Researcher: What surface does the binder cover on this phage head-tail adapter protein from Coriobacteriia?

The target sequence is: MQGEQVTVIRRTAKRDELGEPAGFTEEREQVENVVVYPGATADLAASRPEGVTVAFTLCFPKSYEGELRGCSVLVRGVEHKVVGDPQRYAPENTPGDWNLTAEVSRTDG

The starting binder, a nanobody, is: EVQLVESGGGLVQPGGSLRLSCTTSTSLSNVFVLGWYRQAPGKQRELVASILYTGATRYADSMKGRFTISRDNARNTVFLEMNNLTTEDTAVYYCNAFYRERGSGFQLYWGQGTQVTVSS

Predicted complex (target, then binder):
């Protein structure tokens, strides 16, 4: 196994019978064999105009079928938010065991 | 824009060896994973080997033990050393790579291919 384990966290807002906020449903999924690539800050030319700092780019294995949009990911015990809506490449078109890349940023509050 | 250029192909006798190169136009530090594929006439393209930015490698089962993938960060080049070649290794060999690009994660790039012919 060439990657490391991360935990994908999906939080879904709940509402009560009156439509009022009632907390969150939280689902956690441990995913093995995720490659954690240093973020855009390893290359200064990758700075972003919007001030978003990408801490890591995560590469999920072809066996992972989950959707990452709107999720958080624990990377080495630290929570990060998934940026945007990561899309899969067709598995036959990518080298190695990975076809889903996701940029993640630190949780800033 | 990233370019990948394969080289080192050619004609070799059975039992011989050949070293292919895939040179990238930018730093290998931005390559998440690079793979070597091959395609013989009338056959589907198949993965031969891949190498992560960490140096970790993977080989197709049929290639294990005969082929070695390695990288040279100073030259921005990934190599495929092929030993004990047979006529069944005759194919066009392609490299491809996931390259990290700003804003969208990684993008997939392919090289043009280099011909390997194993013949007496």

Modeller: The modelled site spans strands, their neighbouring loops and a short stretch of helix. All the structures and binding effects I describe are computed, not measured. Numbering runs sequentially along each chain, without an antibody scheme. Each step makes substitutions in the reference, meaning the best binder so far, and is compared with it.

Researcher: Is L34I+F106M worth pursuing for binding?

Modeller: Not here, as predicted binding is about the same. These are hydrophobic swaps in the binding loops CDR1 and CDR3. Neither the start nor the variant has a reliable placement on the target, so there are no contacts to compare. The start remains the reference.

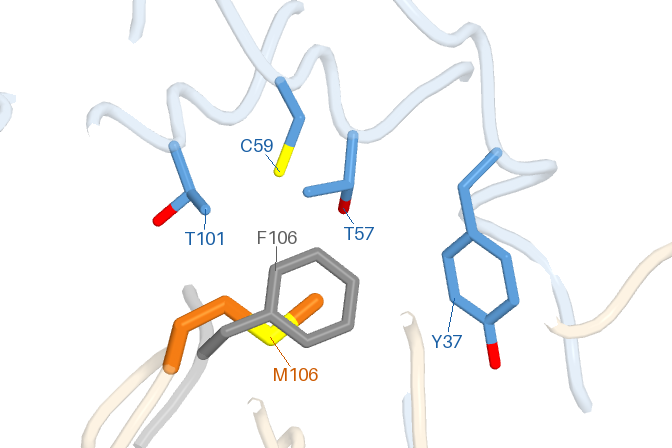
F106M, with the old side chain in gray, the new in orange, and target Y37, T57, C59 and T101 in blue. Throughout, dashed lines are the polar contacts of just the one model drawn; only those that persist from model to model count as bonds in the text.

Researcher: Describe the change in predicted affinity from F32Y.

Modeller: It falls. The CDR1 ring gains a hydroxyl, which can be costly to bury, but without a trustworthy pose that is only a guess.

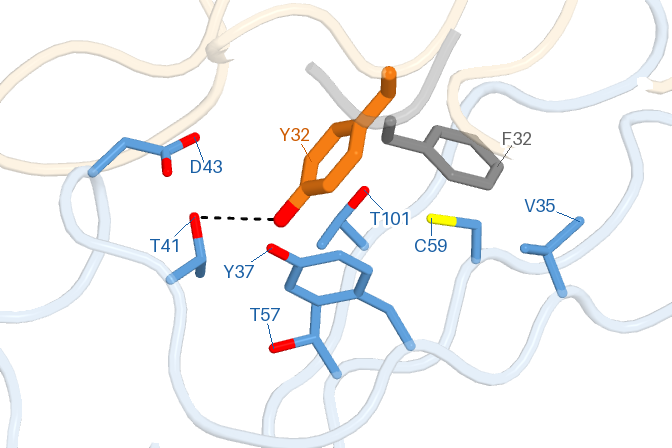
F32Y with target V35, Y37, T57 and C59.

Researcher: After S29F+R58K, how well does the nanobody bind?

Modeller: Probably about as well as before. CDR1 gains a bulky ring and CDR2 keeps its positive charge. The placement is still uncertain, and neither substitution is kept.

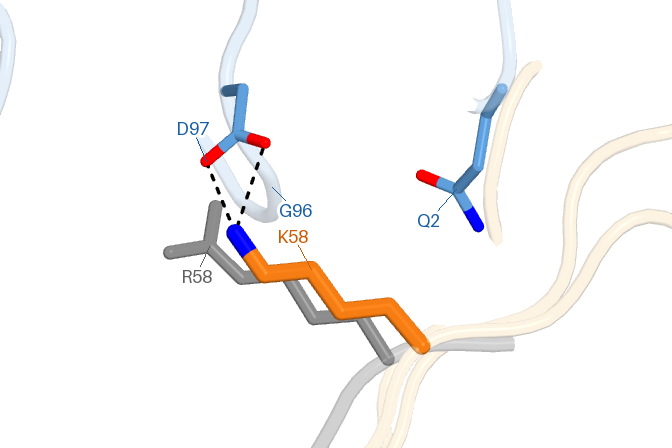
R58K with target Q2, G96 and D97.

Researcher: Is Y53S+N96Q worth pursuing?

Modeller: No, it is predicted to bind worse. CDR2 loses an aromatic ring and a CDR3 amide side chain lengthens. I have no dependable contacts and cannot separate the effects.

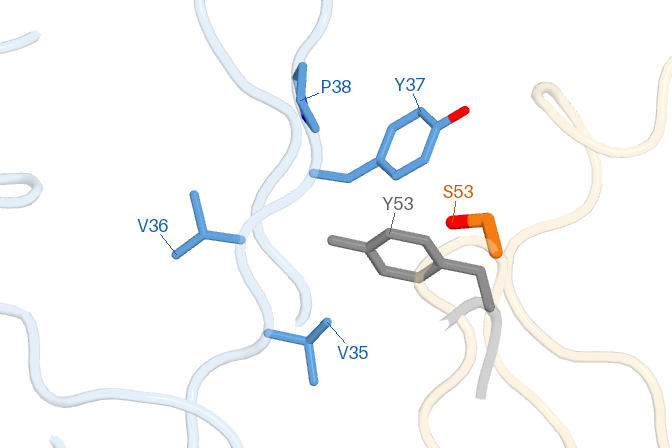
Y53S with target V35, V36, Y37 and P38.

Researcher: How does predicted affinity change with L52A?

Modeller: It holds steady, so the reference stays. Trimming this CDR2 side chain seems tolerated, though the pose remains unresolved.

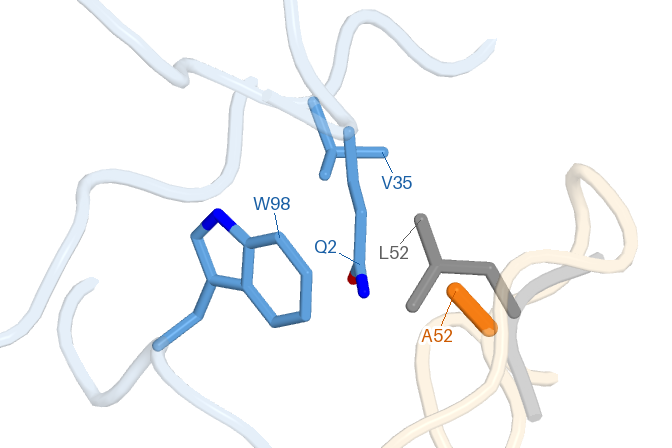
L52A with target Q2, V35 and W98.

Researcher: After G103S+F106Y, how well does it bind?

Modeller: Probably less well. Both substitutions add hydroxyls to CDR3, and losing glycine restricts the backbone. With no reliable pose, the cause stays open.

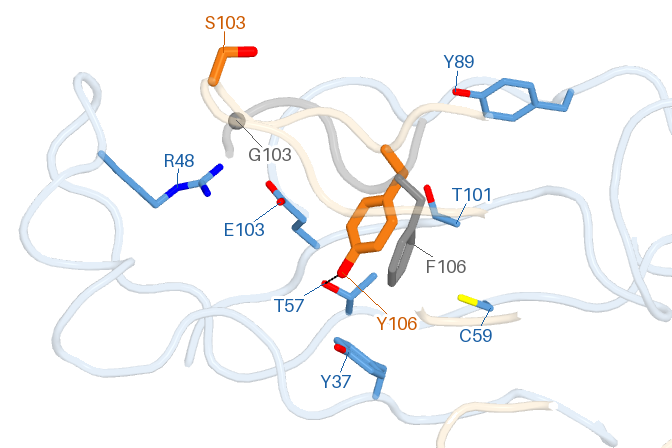
G103S+F106Y with target Y37, T57, Y89, T101 and E103.

Researcher: Is A56S+L108I worth pursuing?

Modeller: Yes, it is predicted to bind far better and becomes the reference. A credible pose now appears. In CDR2, S56 rests against target Q2 and makes a backbone hydrogen bond to it. In CDR3, I108 lies against target Y89, N93 and T94. Serine may suit its polar neighbour, and isoleucine's branching may fit beside the helix, but neither substitution can take sole credit.

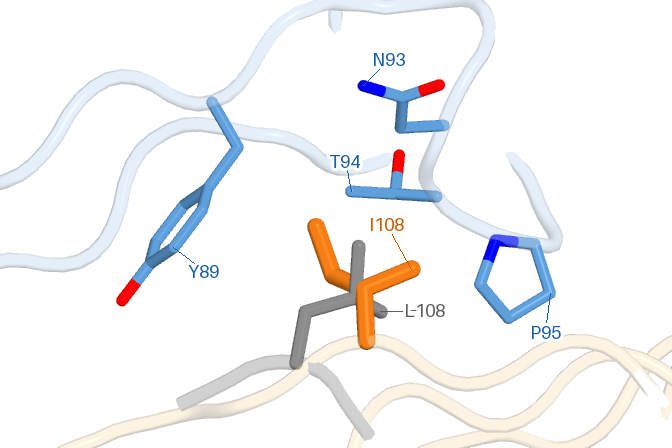
L108I with target Y89, N93, T94 and P95.

Researcher: Describe what V33T does to predicted affinity.

Modeller: It falls. V33 in CDR1 sits against target P95. Threonine keeps that contact, hydrogen-bonds to the proline's backbone and reaches target W98. Binder S50 also meets target P95, while binder L52 leaves target Q2. Perhaps the new bond does not repay the cost of taking a hydroxyl out of water.

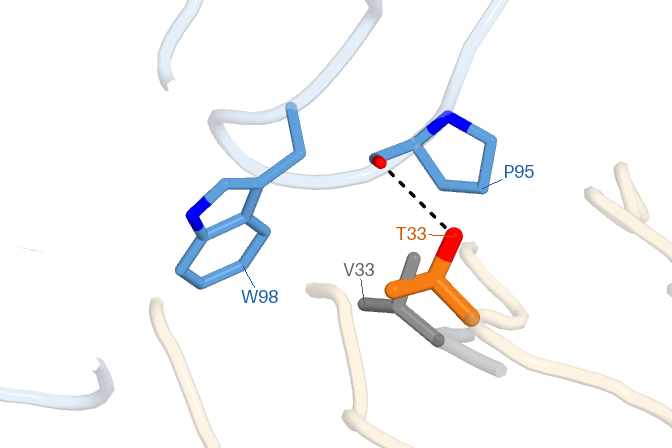
V33T with target P95 and W98.

Researcher: After F98Y, how well does it bind?

Modeller: Probably far less well. F98 in CDR3 nestles among target Y89, T94, P95 and T101, whereas the tyrosine variant cannot be placed reliably. I infer that this pocket lacks room or a partner for the hydroxyl.

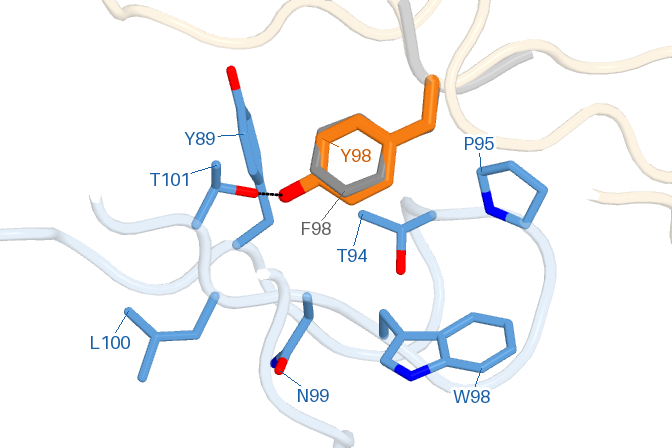
F98Y with target Y89, T94, P95 and T101.

Researcher: Is F106M alone worth pursuing?

Modeller: Yes, predicted binding improves, and this becomes the reference. F106 touches target Y37, T57, Y89 and T101. Methionine keeps the packing against Y37 and T101 and the backbone hydrogen bond to Y89. It touches less, but its flexible chain may fit more comfortably. The earlier neutral result includes L34I and lacks A56S+L108I, so context seems to matter.

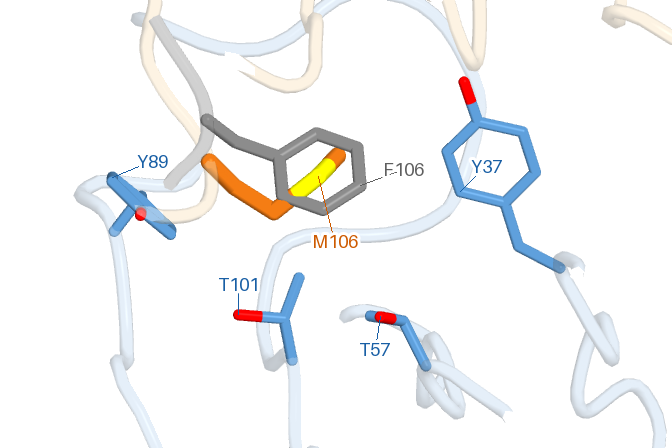
F106M with target Y37, T57, Y89 and T101.

Researcher: Describe the change in predicted affinity from V33T+G105P.

Modeller: It falls sharply. In the reference, V33 touches target P95 and G105 in CDR3 has no lasting contact, while the variant has no dependable pose. V33T alone costs less on the previous reference, so proline may add harm by constraining the loop.

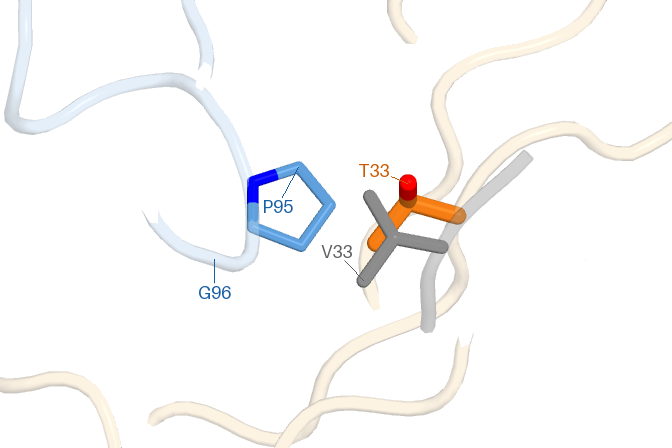
V33T with target P95 and G96.

Researcher: After Q107E, how well does it bind?

Modeller: Probably far less well. Neither residue at this CDR3 position touches the target consistently, so contacts do not explain the loss. The added negative charge might disturb the loop or repel acidic target residues.

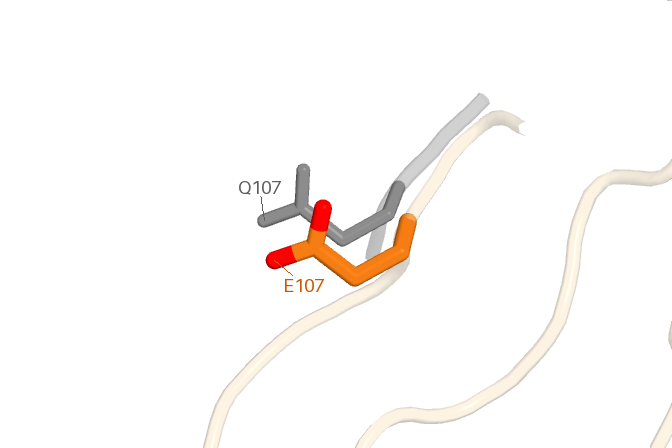
Q107E, with no target residue near enough to draw.

Researcher: Is R100P worth pursuing?

Modeller: No, it is predicted to bind far worse. R100 in CDR3 lies along target Y37 and G39 and hydrogen-bonds to the backbone of target P38. With proline, the placement becomes uncertain. Proline has neither arginine's reach nor its hydrogen-bond donors, and it may also distort the loop.

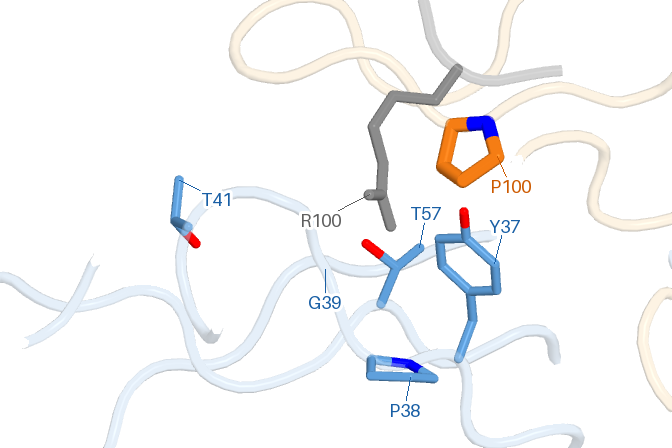
R100P with target Y37, P38 and G39.

Researcher: How does predicted affinity change with F98W?

Modeller: It drops steeply. Tryptophan keeps phenylalanine's partners and adds target C59, W98 and N99. Binder Y37 and L47 gain contacts with target G96, and binder L52 with target V35. However, binder N30 loses its backbone hydrogen bond to target Y37, binder F32 leaves target W98, and binder R100 leaves target G39. The larger ring may push its neighbours out of place, so extra contact need not mean better fit.

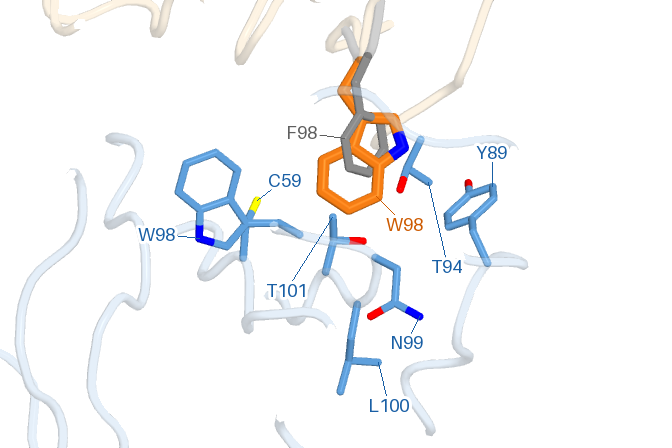
F98W with target C59, Y89, T94, W98, N99 and T101.

Researcher: After L52I+F98V, how well does it bind?

Modeller: Probably less well. I52 keeps leucine's contacts with target Q2 and W98, but V98 retains only target P95, and the pose shifts. Binder F32 moves from target W98 to T57 and T101, binder V33 leaves target P95, and binder Y37 switches its hydrogen bond from the backbone of target T94 to that of G96. An underfilled pocket is plausible, though L52I may contribute.

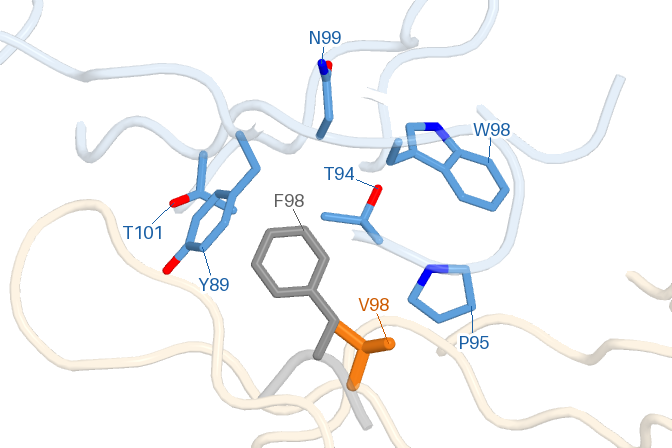
F98V with target Y89, T94, P95 and T101.

Researcher: Is V31I+R58K worth pursuing?

Modeller: Yes, it is predicted to bind better and becomes the reference. I31 in CDR1 only grazes target Y37, as valine does, and K58 preserves arginine's salt bridge to target D97. Binder Y53 gains packing against target V35, while binder L52 leaves target Q2. A subtle resettling may help, but the contacts give no clear explanation, and neither substitution is tested alone.

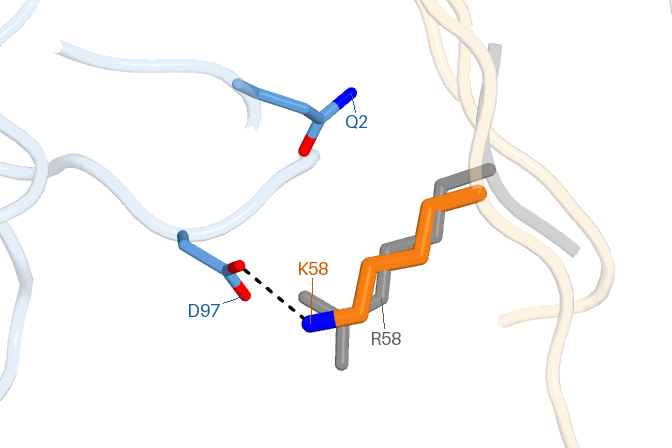
R58K with target Q2 and D97.

Researcher: Describe the change in predicted affinity from V33T+G105P on this reference.

Modeller: It falls sharply again, so the pair is dropped. T33 keeps valine's contact with target P95, and position 105 goes from brushing target E103 to brushing target Y89. Binder K58 gains packing against target D97, and binder R100 forms a salt bridge with target E103. However, R100 loses its hold on target Y37 and P38, and binder Y53 leaves target V35. A stiffer CDR3 may be redirecting the arginine.

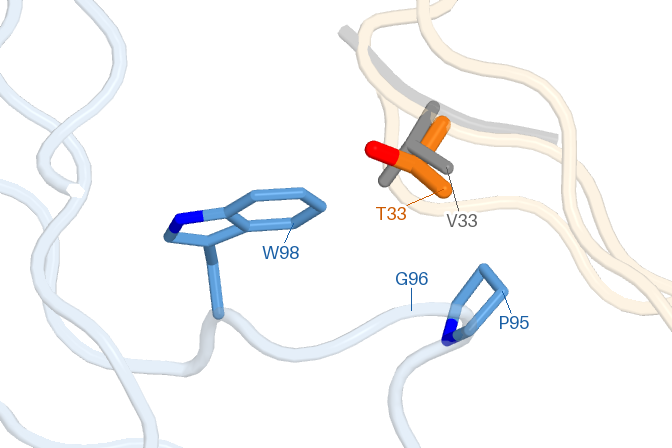
V33T with target P95, G96 and W98.

Researcher: Which design is best overall?

Modeller: The one carrying V31I+A56S+R58K+F106M+L108I. It is predicted to bind far better than the start, with moderate confidence in its interface.

Its sequence is: EVQLVESGGGLVQPGGSLRLSCTTSTSLSNIFVLGWYRQAPGKQRELVASILYTGSTKYADSMKGRFTISRDNARNTVFLEMNNLTTEDTAVYYCNAFYRERGSGMQIYWGQGTQVTVSS

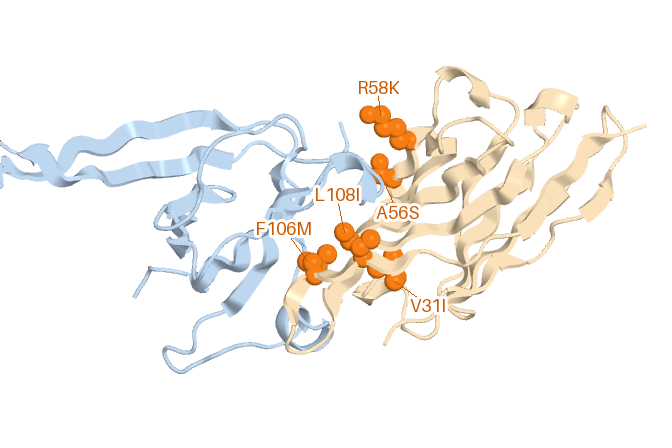
The whole final complex, with the target in pale blue, the binder in pale orange and side chains that differ from the start as orange spheres.

Researcher: What does this target want from a binder?

Modeller: The predictions favor closely fitted hydrophobic side chains around target Y89, T94, P95 and T101. Binder position 98 does best with phenylalanine, since tyrosine and tryptophan cost heavily and valine loses when paired with L52I. Valine is preferred to threonine at 33. Methionine suits 106 alongside S56 and I108, which are supported only as a pair.

Along the target's V35 to G39 stretch, the model uses the rings of binder F32 and Y53, the backbones of binder S29 and N30, and the long, hydrogen-bonding side chain of binder R100. A positive charge at binder 58 meets target D97, with lysine favored together with I31.

The predictions argue against adding hydroxyls at binder 32, 33 or 98, and against proline at 100, glutamate at 107, or G105P combined with V33T. They favor modest changes of shape that preserve the surrounding fit over simply adding contacts.